The surface this antibody Fv covers on tropinone reductase I is made of a helix, the largely hydrophobic strands beside it, and loops carrying polar and charged side chains.

Target sequence: MTALVTGGTRGIGHAVVEELAELGATVYTCSRNEEALNKCLQEWSVKGFKVNGCVCDVSSRPQRVKLIQNVSSAFHGKLNILVSSITPM

Starting heavy and light chains: VH: QVQLQQSGPEVVKPGASVKMSCKASGYTFTNFYMHWVRQKPGQGLDWIGYINPKNGDTDYDEKFKGKATLTSDTSTSTAYMELSSLRSEDTAVYYCARILDDDGYVLAFAYWGQGTLVTVSS VL: DIVMTQSPDSLAVSLGERVTMNCKSSQSDEPSLFLAFFLAWYQQKPGQSPKLLIYWASTRYSGVPDRFSGSGSGTDFTLTISSVQAEDVAVYYCQQSIFTTTFGGGTKLEIK

Predicted complex (target, then binder):
Amino acid sequence: MTALVTGGTRGIGHAVVEELAELGATVYTCSRNEEALNKCLQEWSVKGFKVNGCVCDVSSRPQRVKLIQNVSSAFHGKLNILVSSITPM
Amino acid sequence: QVQLQQSGPEVVKPGASVKMSCKASGYTFTNFYMHWVRQKPGQGLDWIGYINPKNGDTDYDEKFKGKATLTSDTSTSTAYMELSSLRSEDTAVYYCARILDDDGYVLAFAYWGQGTLVTVSS
Amino acid sequence: DIVMTQSPDSLAVSLGERVTMNCKSSQSDEPSLFLAFFLAWYQQKPGQSPKLLIYWASTRYSGVPDRFSGSGSGTDFTLTISSVQAEDVAVYYCQQSIFTTTFGGGTKLEIK
């Protein structure tokens, strides 16, 4: 099972990444914050979770194109779940 | 509250240029990309491009490259679009629009200016 | 370039009727898996700016009446108005923003 979780380095997104990974999913995530992303990826790797990610400003078309390419490559074109994480206002 | 106030209507001759403005208020201007959209009379919506006010990065739909130039002034929280070499088919209402979310996870346009009518007539 | 095709071009219904309108993407390969994430619907009344109704294909924007709903996946998406009101007379546009941003040609709703 494969999942893309946007904004997975904090808040609701972080919890969703961990929940899916604990259930055995392969997860890809993104963040604009490189330090937060690298920290989370390291922690998830230590836990044995299958989580990859990239730094991405989704508002930027070139970076959005790169994100989609990275996810497609990582999942070999098999994306099962797409989760967007916005902190409620 | 978020507001996008656009400059008034323009009547120009073929071959002229026009520069219109979109003044933003009610939010941190540099946190959100500003988009521009054209609507010709009686027709649908055409995306023109965007600018990132934080660093000046732009992107344009291919048919507007060389026609539209997007800039911004962070000191006045104002985005600008210049249209060059105007022809009669450039007669349209031009909107500025802002995406809903500053992280870019919702690229839908939640806030729109009132539109600037540009009329190109000989 | 992704073309968004809306149907029908126009329709007229009686007050209180259910209305369904469609939006179809030309994107048919792997990027279409992401299309719902970048799919929005707008309402535009004569002389007014567009108003956001739906984003992420099915999430209602704040303040939008619950008679409006979005659905669909892959390349085919639907906007539904469960019980049309007089103030719903407008043109409705879908929009995708996977790569560049493109809008559908619109569906005009009238009350007969």
């Amino acid at each position: 099972m494969t999942a893309l979780v946007t904004g997975g380095t904090r808040g609701i997104g972080h919890a969703v990444v961990e929940e899916l990974a604990e259930l055995g999913a392969t997860v890809y995530t993104c963040s604009r914050n490189e330090e937060a992303l690298n920290k989370c990826l390291q922690e998830w790797s230590v836990k044995g979770f299958k989580v990859n990610g990239c730094v991405c400003d989704v508002s930027s078309r070139p970076q959005r194109v790169k994100l989609i390419q990275n996810v497609s490559s990582a999942f070999h074109g098999k994306l099962n779940i797409l989760v967007s994480s916005i902190t409620p206002m | 509250q978020v507001q996008l106030q656009q400059s008034g209507p323009e009547v120009v001759k073929p071959g002229a240029s026009v520069k219109m403005s979109c003044k933003a208020s009610g939010y941190t201007f540099t946190n959100f990309y500003m988009h521009w959209v054209r609507q010709k009379p009686g027709q649908g919506l055409d995306w023109i491009g965007y600018i990132n006010p934080k660093n000046g990065d732009t992107d344009y739909d291919e048919k507007f490259k060389g026609k539209a130039t997007l800039t911004s002034d962070t000191s006045t929280s104002t985005a600008y679009m210049e249209l060059s070499s105007l022809r009669s088919e450039d007669t349209a209402v031009y909107y500025c629009a802002r995406i809903l979310d500053d992280d870019g996870y919702v690229l839908a346009f939640a806030y729109w200016g009132q539109g600037t009518l540009v009329t190109v007539s000989s | 370039d992704i073309v968004m095709t809306q149907s029908p071009d126009s329709l007229a219904v009686s007050l209180g009727e259910r209305v369904t309108m469609n939006c179809k993407s030309s994107q048919s390969d792997e990027p279409s898996l992401f299309l719902a994430f970048f799919l929005a619907w707008y309402q535009q009344k004569p002389g007014q700016s567009p108003k956001l109704l739906i984003y992420w294909a099915s999430t209602r924007y704040s303040g939008v009446p619950d008679r409006f709903s979005g659905s669909g996946s892959g390349t085919d998406f639907t906007l539904t108005i469960s019980s049309v009101q007089a103030e719903d007379v407008a043109v409705y546009y879908c929009q995708q923003s996977i790569f560049t941003t493109t809008f559908g040609g619109g569906t005009k709703l009238e009350i007969k």

Every structure and binding effect here is inferred by computation, not observed. Numbering runs sequentially along each chain. Binder residues are marked heavy or light; unmarked residues belong to the target.

At the outset, the heavy chain holds the polar side: heavy Y33 hydrogen-bonds to D57, heavy D59 pairs with R61, and heavy D103 pairs with R32. Light CDR-L1 lays phenylalanines over the strands and helix, while the CDR-L3 backbone hydrogen-bonds to R64. This design is our first lead.

## Step 1: heavy L107T + light F37I

Under heavy L107T + light F37I, the interface is predicted to become much weaker. In CDR-H3, heavy L107 rests against R64, whereas threonine meets V58. In CDR-L1, light F37 spans T6, L82 and S84, but isoleucine reaches only L82. The heavy Y33 hydrogen bond to D57 and the heavy D103 salt bridge to R32 also disappear, so the cost may extend beyond the substituted sites. The lead stands.

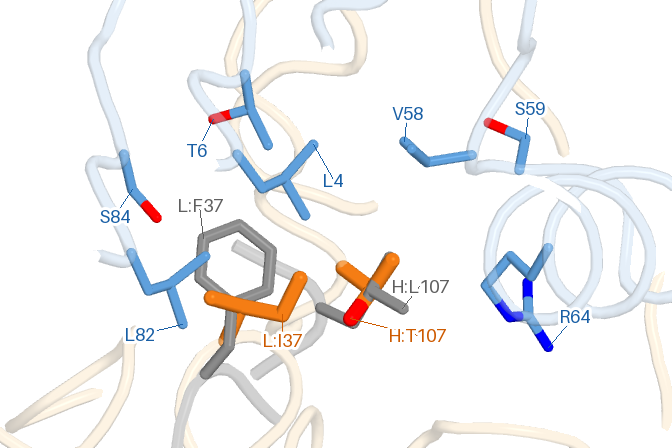
Light F37I and heavy L107T near target T6, V58, R64, L82 and S84, with old side chains gray, new ones orange and target residues blue. Throughout, dashed lines are the polar contacts of just the one model drawn; the text counts only contacts that most of the models share.

## Step 2: light L33R + light F99P

All told, the light L33R + light F99P variant is expected to bind more weakly. Arginine gains a hydrogen bond to the G77 backbone, which light L33 only grazes. In CDR-L3, proline keeps V65 but gives up the phenylalanine's contact with I68, and neighboring light I98 loses its backbone bond to R64. A looser hold on the helix plausibly outweighs the gain, and neither substitution is kept.

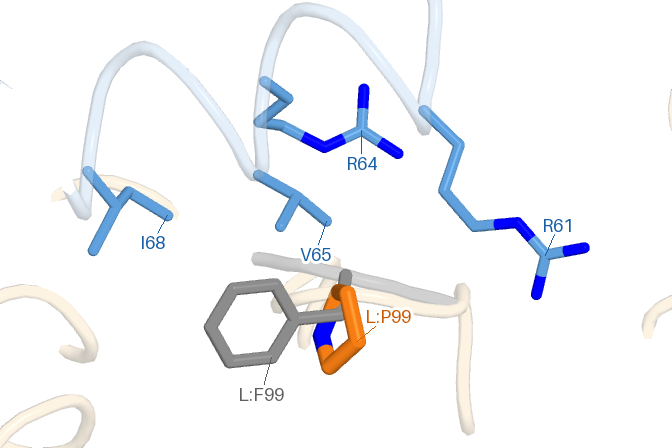
Light F99P beside target R64, V65 and I68.

## Step 3: heavy D59L + light F99A

Heavy D59L + light F99A likely disfavors complex formation, and strongly. The variant has no reliable modelled pose, so we reason from what is removed. Leucine cannot replace the salt bridge from heavy D59, in CDR-H2, to R61, and alanine is too small to cover V65 and I68. Either loss could matter, and the pair is dropped.

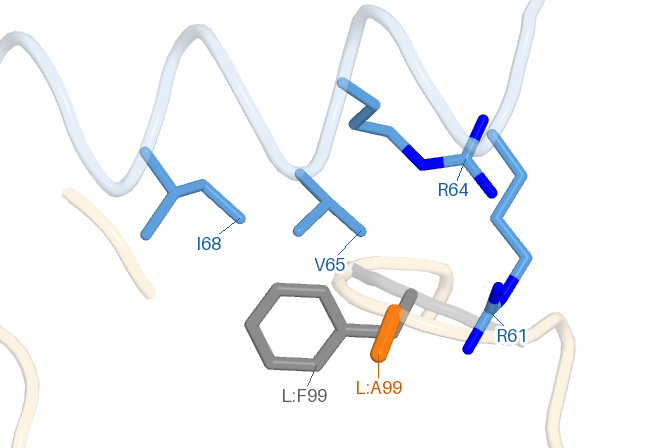
Light F99A with target R61, R64, V65 and I68.

## Step 4: heavy L107Q + light F34Y

Variant heavy L107Q + light F34Y is predicted to be affinity-enhancing. Heavy 107 trades packing on R64 for packing and a hydrogen bond with S59, a suitable partner for glutamine's amide. Tyrosine at light 34 preserves the ring's contacts with L4, I68, V71 and L79, and light W56 in CDR-L2 picks up S85. The new hydrogen bond is an attractive explanation, though it is not tested alone. This variant becomes the current lead.

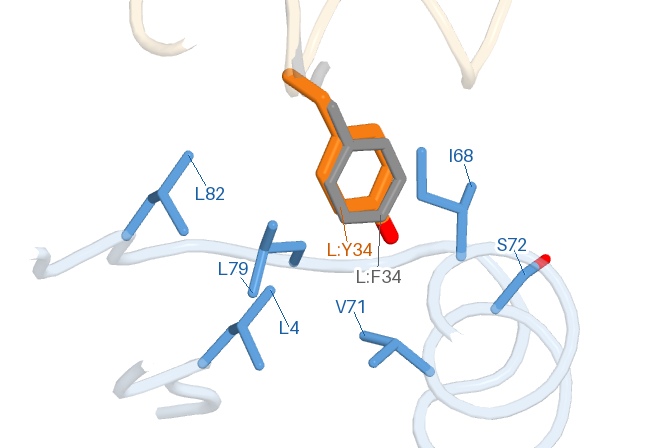
Light F34Y among target L4, I68, V71 and L79.

## Step 5: light E30D + light Y34F

The binder with light E30D + light Y34F should bind about as avidly as the current lead. Light E30, in CDR-L1, here hydrogen-bonds to S72 and lies against G77; the shorter aspartate scarcely reaches either. Phenylalanine at light 34 keeps the tyrosine's partners, suggesting that the ring matters more than its hydroxyl. New packing of heavy D101 on I86 and light F38 on V58 may offset the lost bond. The lead is unchanged.

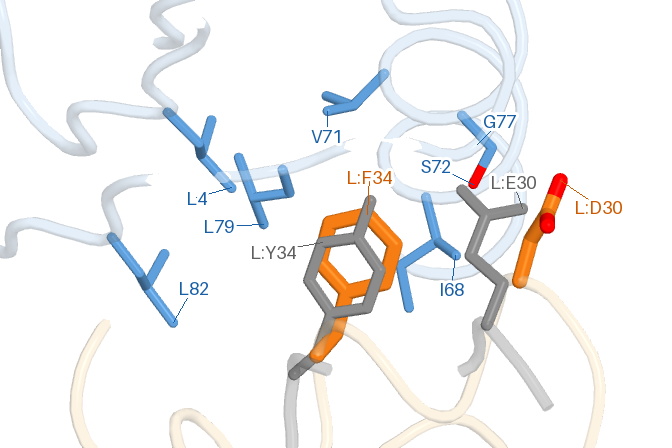
Light Y34F and light E30D near target I68, V71, S72, G77 and L79.

## Step 6: heavy L100M + light S97Y

Under heavy L100M + light S97Y, the modelled interface becomes far weaker. Heavy L100, in CDR-H3, only brushes I86, while light S97 binds R64 through its backbone. A bulky tyrosine might distort that part of CDR-L3, but no dependable pose emerges to show which substitution is responsible. Both are discarded.

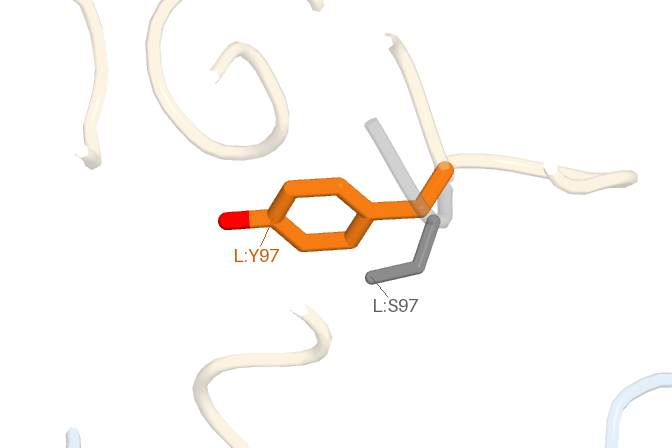
Light S97Y, with no target residue close enough to be drawn.

## Step 7: light Y34R + light F37W

All told, the light Y34R + light F37W variant is computed to bind much more weakly. Its placement is uncertain. Arginine would bring charge into the hydrophobic patch under light Y34, and tryptophan may be too large where light F37 now meets L82, V83 and S84. We keep the current lead.

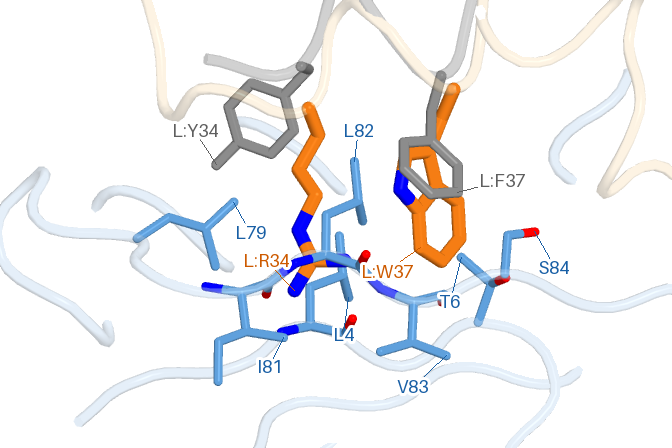
Light Y34R and light F37W laid onto the earlier design's pose, near target L4, L79, L82, V83 and S84.

## Step 8: light Y34S + light F99M

Light Y34S + light F99M likely disfavors complex formation by a wide margin. Each substitution removes an aromatic ring from I68. Serine is too small to cover the patch beneath light 34, and flexible methionine may fit the helix less well than light F99. With no trustworthy pose, these remain inferences. Neither is carried forward.

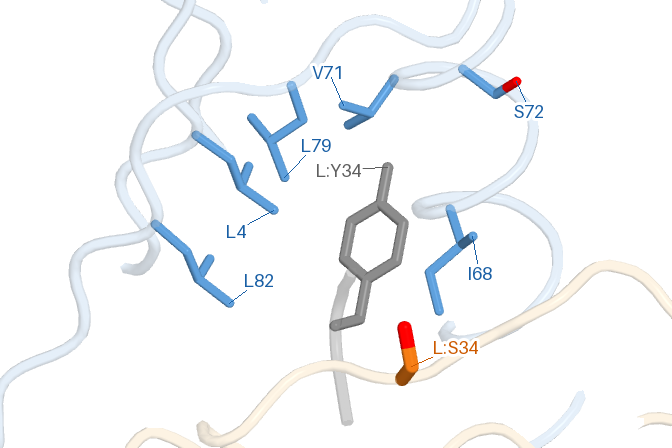
Light Y34S laid onto the earlier design's pose, near target L4, I68, V71 and L79.

## Step 9: heavy Q107P + light Y34F

Variant heavy Q107P + light Y34F is predicted to be sharply affinity-lowering. No convincing pose is found. Since light Y34F keeps its packing and is tolerated in step 5, suspicion falls on proline, which cannot make the glutamine's hydrogen bond to S59 and constrains the CDR-H3 backbone. The lead stays.

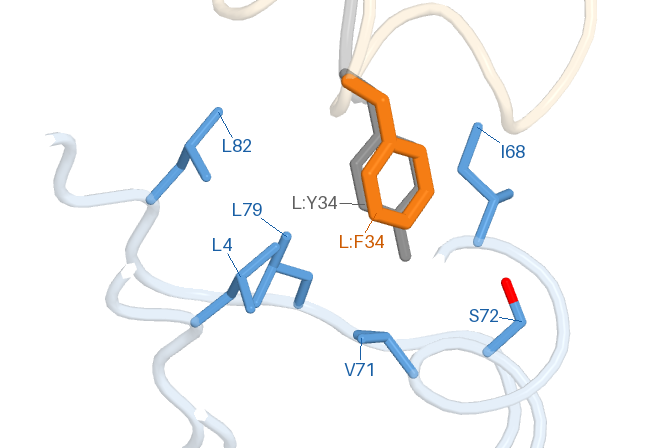
Light Y34F near target L4, I68, V71 and L79.

## Step 10: light P31Y + light F37L

The binder with light P31Y + light F37L should bind more avidly than the current lead. Light P31, in CDR-L1, has no lasting contact, whereas tyrosine lies along the helix on I68, Q69 and S72. Leucine at light 37 retains L82 but releases V83 and S84.

Elsewhere, heavy D101 and heavy Y105 gain I86 and light L33 gains K78, while heavy Y105 loses its hydrogen bond to the G7 backbone. Broader coverage of the helix may well drive the result. Both substitutions enter the lead.

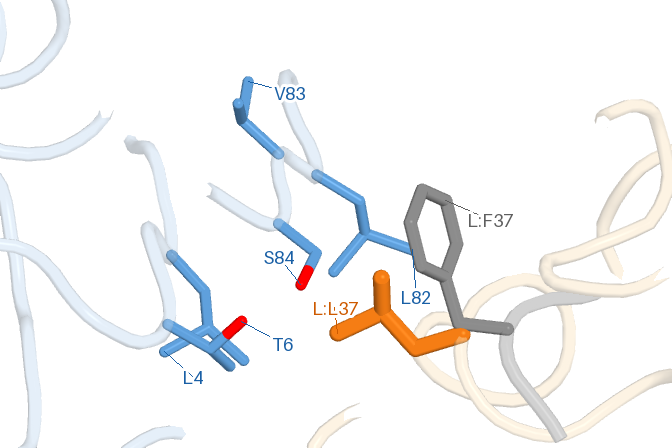
Light F37L beside target L82, V83 and S84.

## Step 11: heavy Q107I + light L33F

Under heavy Q107I + light L33F, we expect a weaker interface. Isoleucine packs on V58 and R64 but cannot hydrogen-bond to S59. Phenylalanine at light 33 leaves K78 and spreads from L79 across N80, I81 and L82. Light Y34 gains a hydrogen bond to S72, but light E30 loses its own, and light Y31 slips off Q69 and S72. The added packing apparently fails to repay these losses, so the lead holds.

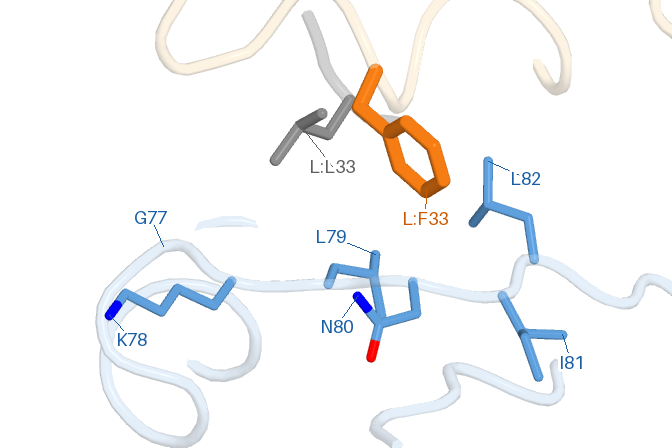
Light L33F along target K78, L79, N80, I81 and L82.

## Step 12: heavy Y105I + light L37T

All told, the heavy Y105I + light L37T variant binds more weakly in the prediction. Heavy Y105, in CDR-H3, covers T6, G7, V58 and I86; isoleucine meets only T6 and S84. Threonine still touches L82, though with less hydrophobic surface than leucine. Light E30 also loses its bond to S72. Reduced coverage of the strands and adjoining loops is a reasonable explanation. The pair is set aside.

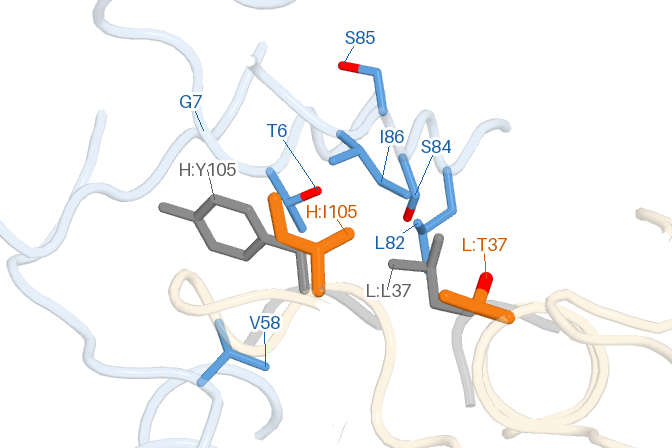
Heavy Y105I and light L37T near target T6, G7, V58, L82, S84 and I86.

## Step 13: heavy Y33H + heavy D101E

Heavy Y33H + heavy D101E likely disfavors complex formation. In CDR-H1, the shorter histidine hydrogen-bonds to the S59 backbone but abandons D57 and S60. In CDR-H3, glutamate loses the aspartate's contact with I86. Heavy D102 gains a salt bridge to R32, while heavy D103 loses its pairing with R10 and R32. The rearranged polar network seems a poorer fit, and we retain the lead.

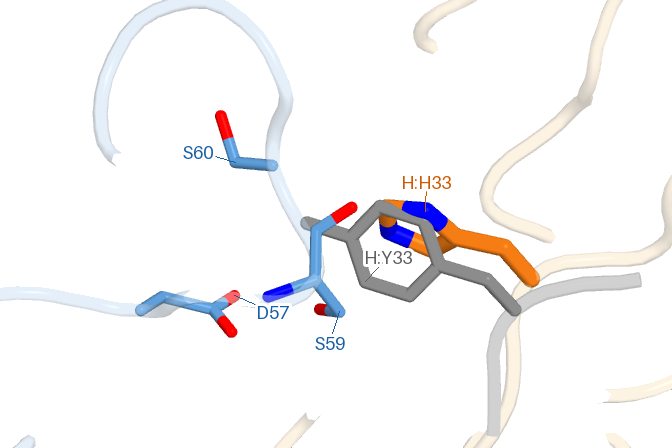
Heavy Y33H beside target D57, S59 and S60.

## Step 14: heavy Y105W + heavy Q107N

Variant heavy Y105W + heavy Q107N is computed to be strongly affinity-lowering. Tryptophan keeps T6, reaches L4, C30 and L67, and hydrogen-bonds to the C30 backbone, but leaves G7, V58 and I86. Asparagine, shorter than glutamine, touches V58 and misses S59. Heavy Y33 also loses D57. Notice that new contacts need not help when established ones are displaced. The lead remains.

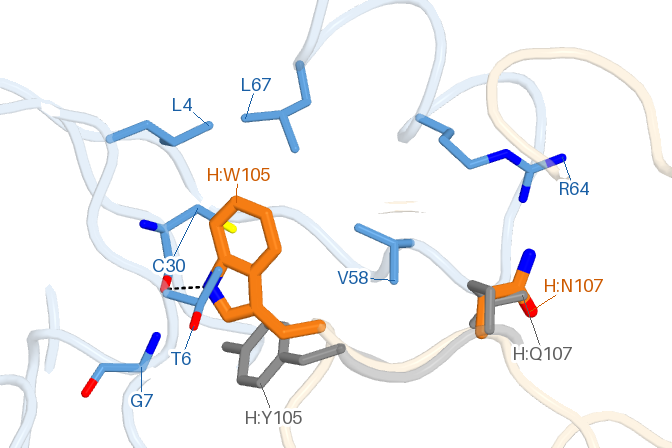
Heavy Y105W and heavy Q107N among target L4, T6, C30, V58 and L67.

## Step 15: heavy D59E + heavy D101H

The binder with heavy D59E + heavy D101H should bind roughly as avidly as the current lead. Glutamate preserves the salt bridge to R61 and adds P62, while histidine maintains contact with I86. Heavy D103 loses its bridge to R32, so that pairing is perhaps not indispensable. With no clear gain, neither substitution is adopted.

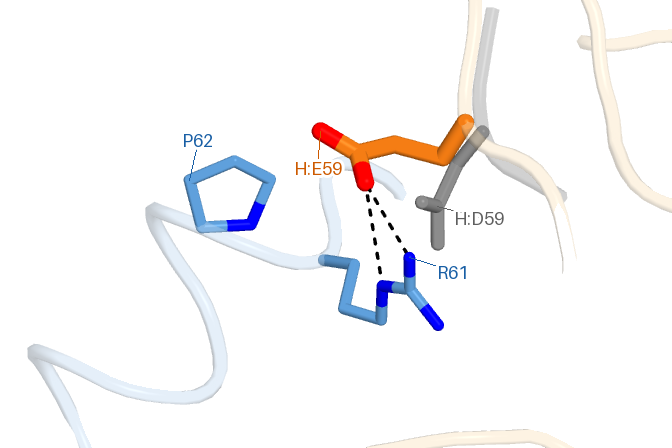
Heavy D59E beside target R61 and P62.

## Step 16: light A36P + light I98L

Under light A36P + light I98L, the interface is predicted to become stronger. Light A36 hardly reaches L82, whereas proline packs against it and may also stiffen CDR-L1. Leucine at light 98 keeps the isoleucine's backbone bond to R64 and contact with I68. Light F38 gains V58 as heavy Y105 releases I86. Proline makes the more visible change, but the credit belongs to the pair, which joins the lead.

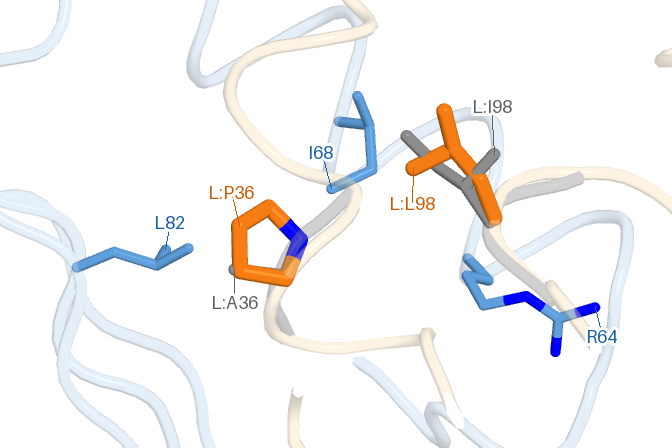
Light I98L and light A36P with target R64, I68 and L82.

## Step 17: heavy D101N + light L98F

All told, the heavy D101N + light L98F variant is expected to bind more weakly. Local contacts do not explain this: asparagine still meets I86, and phenylalanine keeps R64 and I68. Farther away, heavy D103 loses its salt bridges to R10 and R32, and light E30 leaves G77, possibly reflecting shifted loops. The current lead is retained.

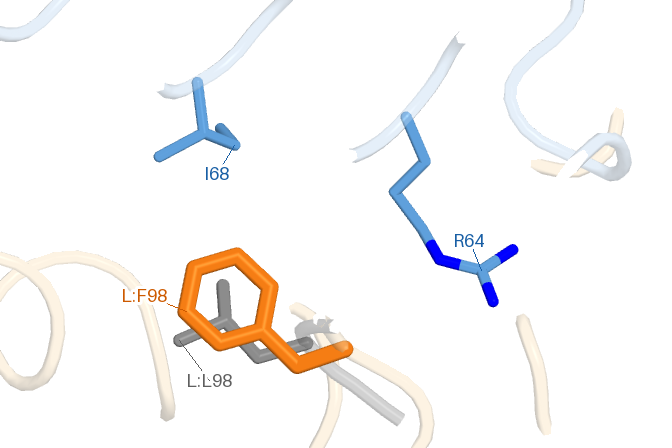
Light L98F beside target R64 and I68.

## Step 18: heavy D102A + light L33A

Heavy D102A + light L33A likely leaves complex formation about the same. Heavy 102 binds R32 through its backbone, which alanine does too. At light 33, alanine keeps L79 and loses K78. Light Y34 gains a hydrogen bond to the S72 backbone, while light Y31 releases Q69 and S72. Neither original side chain appears essential, and the lead stays as it is.

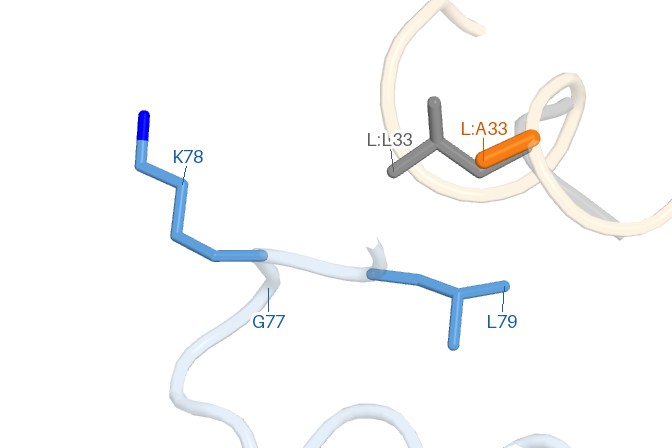
Light L33A near target G77, K78 and L79.

## The resulting design

The best design overall comes from step 16 and carries heavy L107Q + light P31Y + light F34Y + light A36P + light F37L + light I98L. It is predicted to bind far better than the starting design, with a confidently modelled interface.

Final heavy and light chains: VH: QVQLQQSGPEVVKPGASVKMSCKASGYTFTNFYMHWVRQKPGQGLDWIGYINPKNGDTDYDEKFKGKATLTSDTSTSTAYMELSSLRSEDTAVYYCARILDDDGYVQAFAYWGQGTLVTVSS VL: DIVMTQSPDSLAVSLGERVTMNCKSSQSDEYSLYLPLFLAWYQQKPGQSPKLLIYWASTRYSGVPDRFSGSGSGTDFTLTISSVQAEDVAVYYCQQSLFTTTFGGGTKLEIK

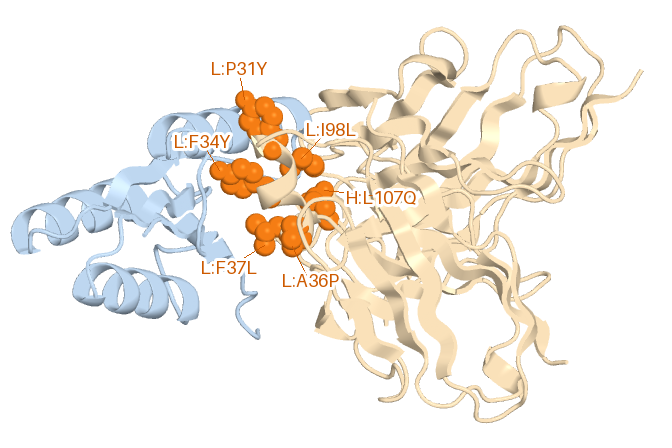
The whole final complex, with the target pale blue, the binder pale orange and side chains that differ from the start as orange spheres.

## What this target wants from a binder

Because substitutions come in pairs, preferences at single positions are inferences. On the helix and neighboring strands, the predictions favor aromatic cover: tyrosine at light 31, tyrosine or phenylalanine at light 34, and phenylalanine at light 99, all meeting I68. Proline at light 36 and leucine at light 37 suit L82. Leucine fits at light 98, within a CDR-L3 whose backbone holds R64.

On the polar side, the predictions favor glutamine at heavy 107 for S59, tyrosine at heavy 33 for D57, and either acid at heavy 59 for R61. The best design also keeps aspartate at heavy 103 facing R10 and R32, and tyrosine at heavy 105 over T6, G7 and V58. Heavy 102 and light 33 tolerate alanine.

The predictions argue against small or charged residues at light 34, tryptophan or beta-branched residues at light 37, and bulk at light 97 or 98. They also discourage removing the ring at light 99 or the charge at heavy 59, resizing heavy Y105, and replacing heavy Q107 with a side chain that cannot hydrogen-bond to S59.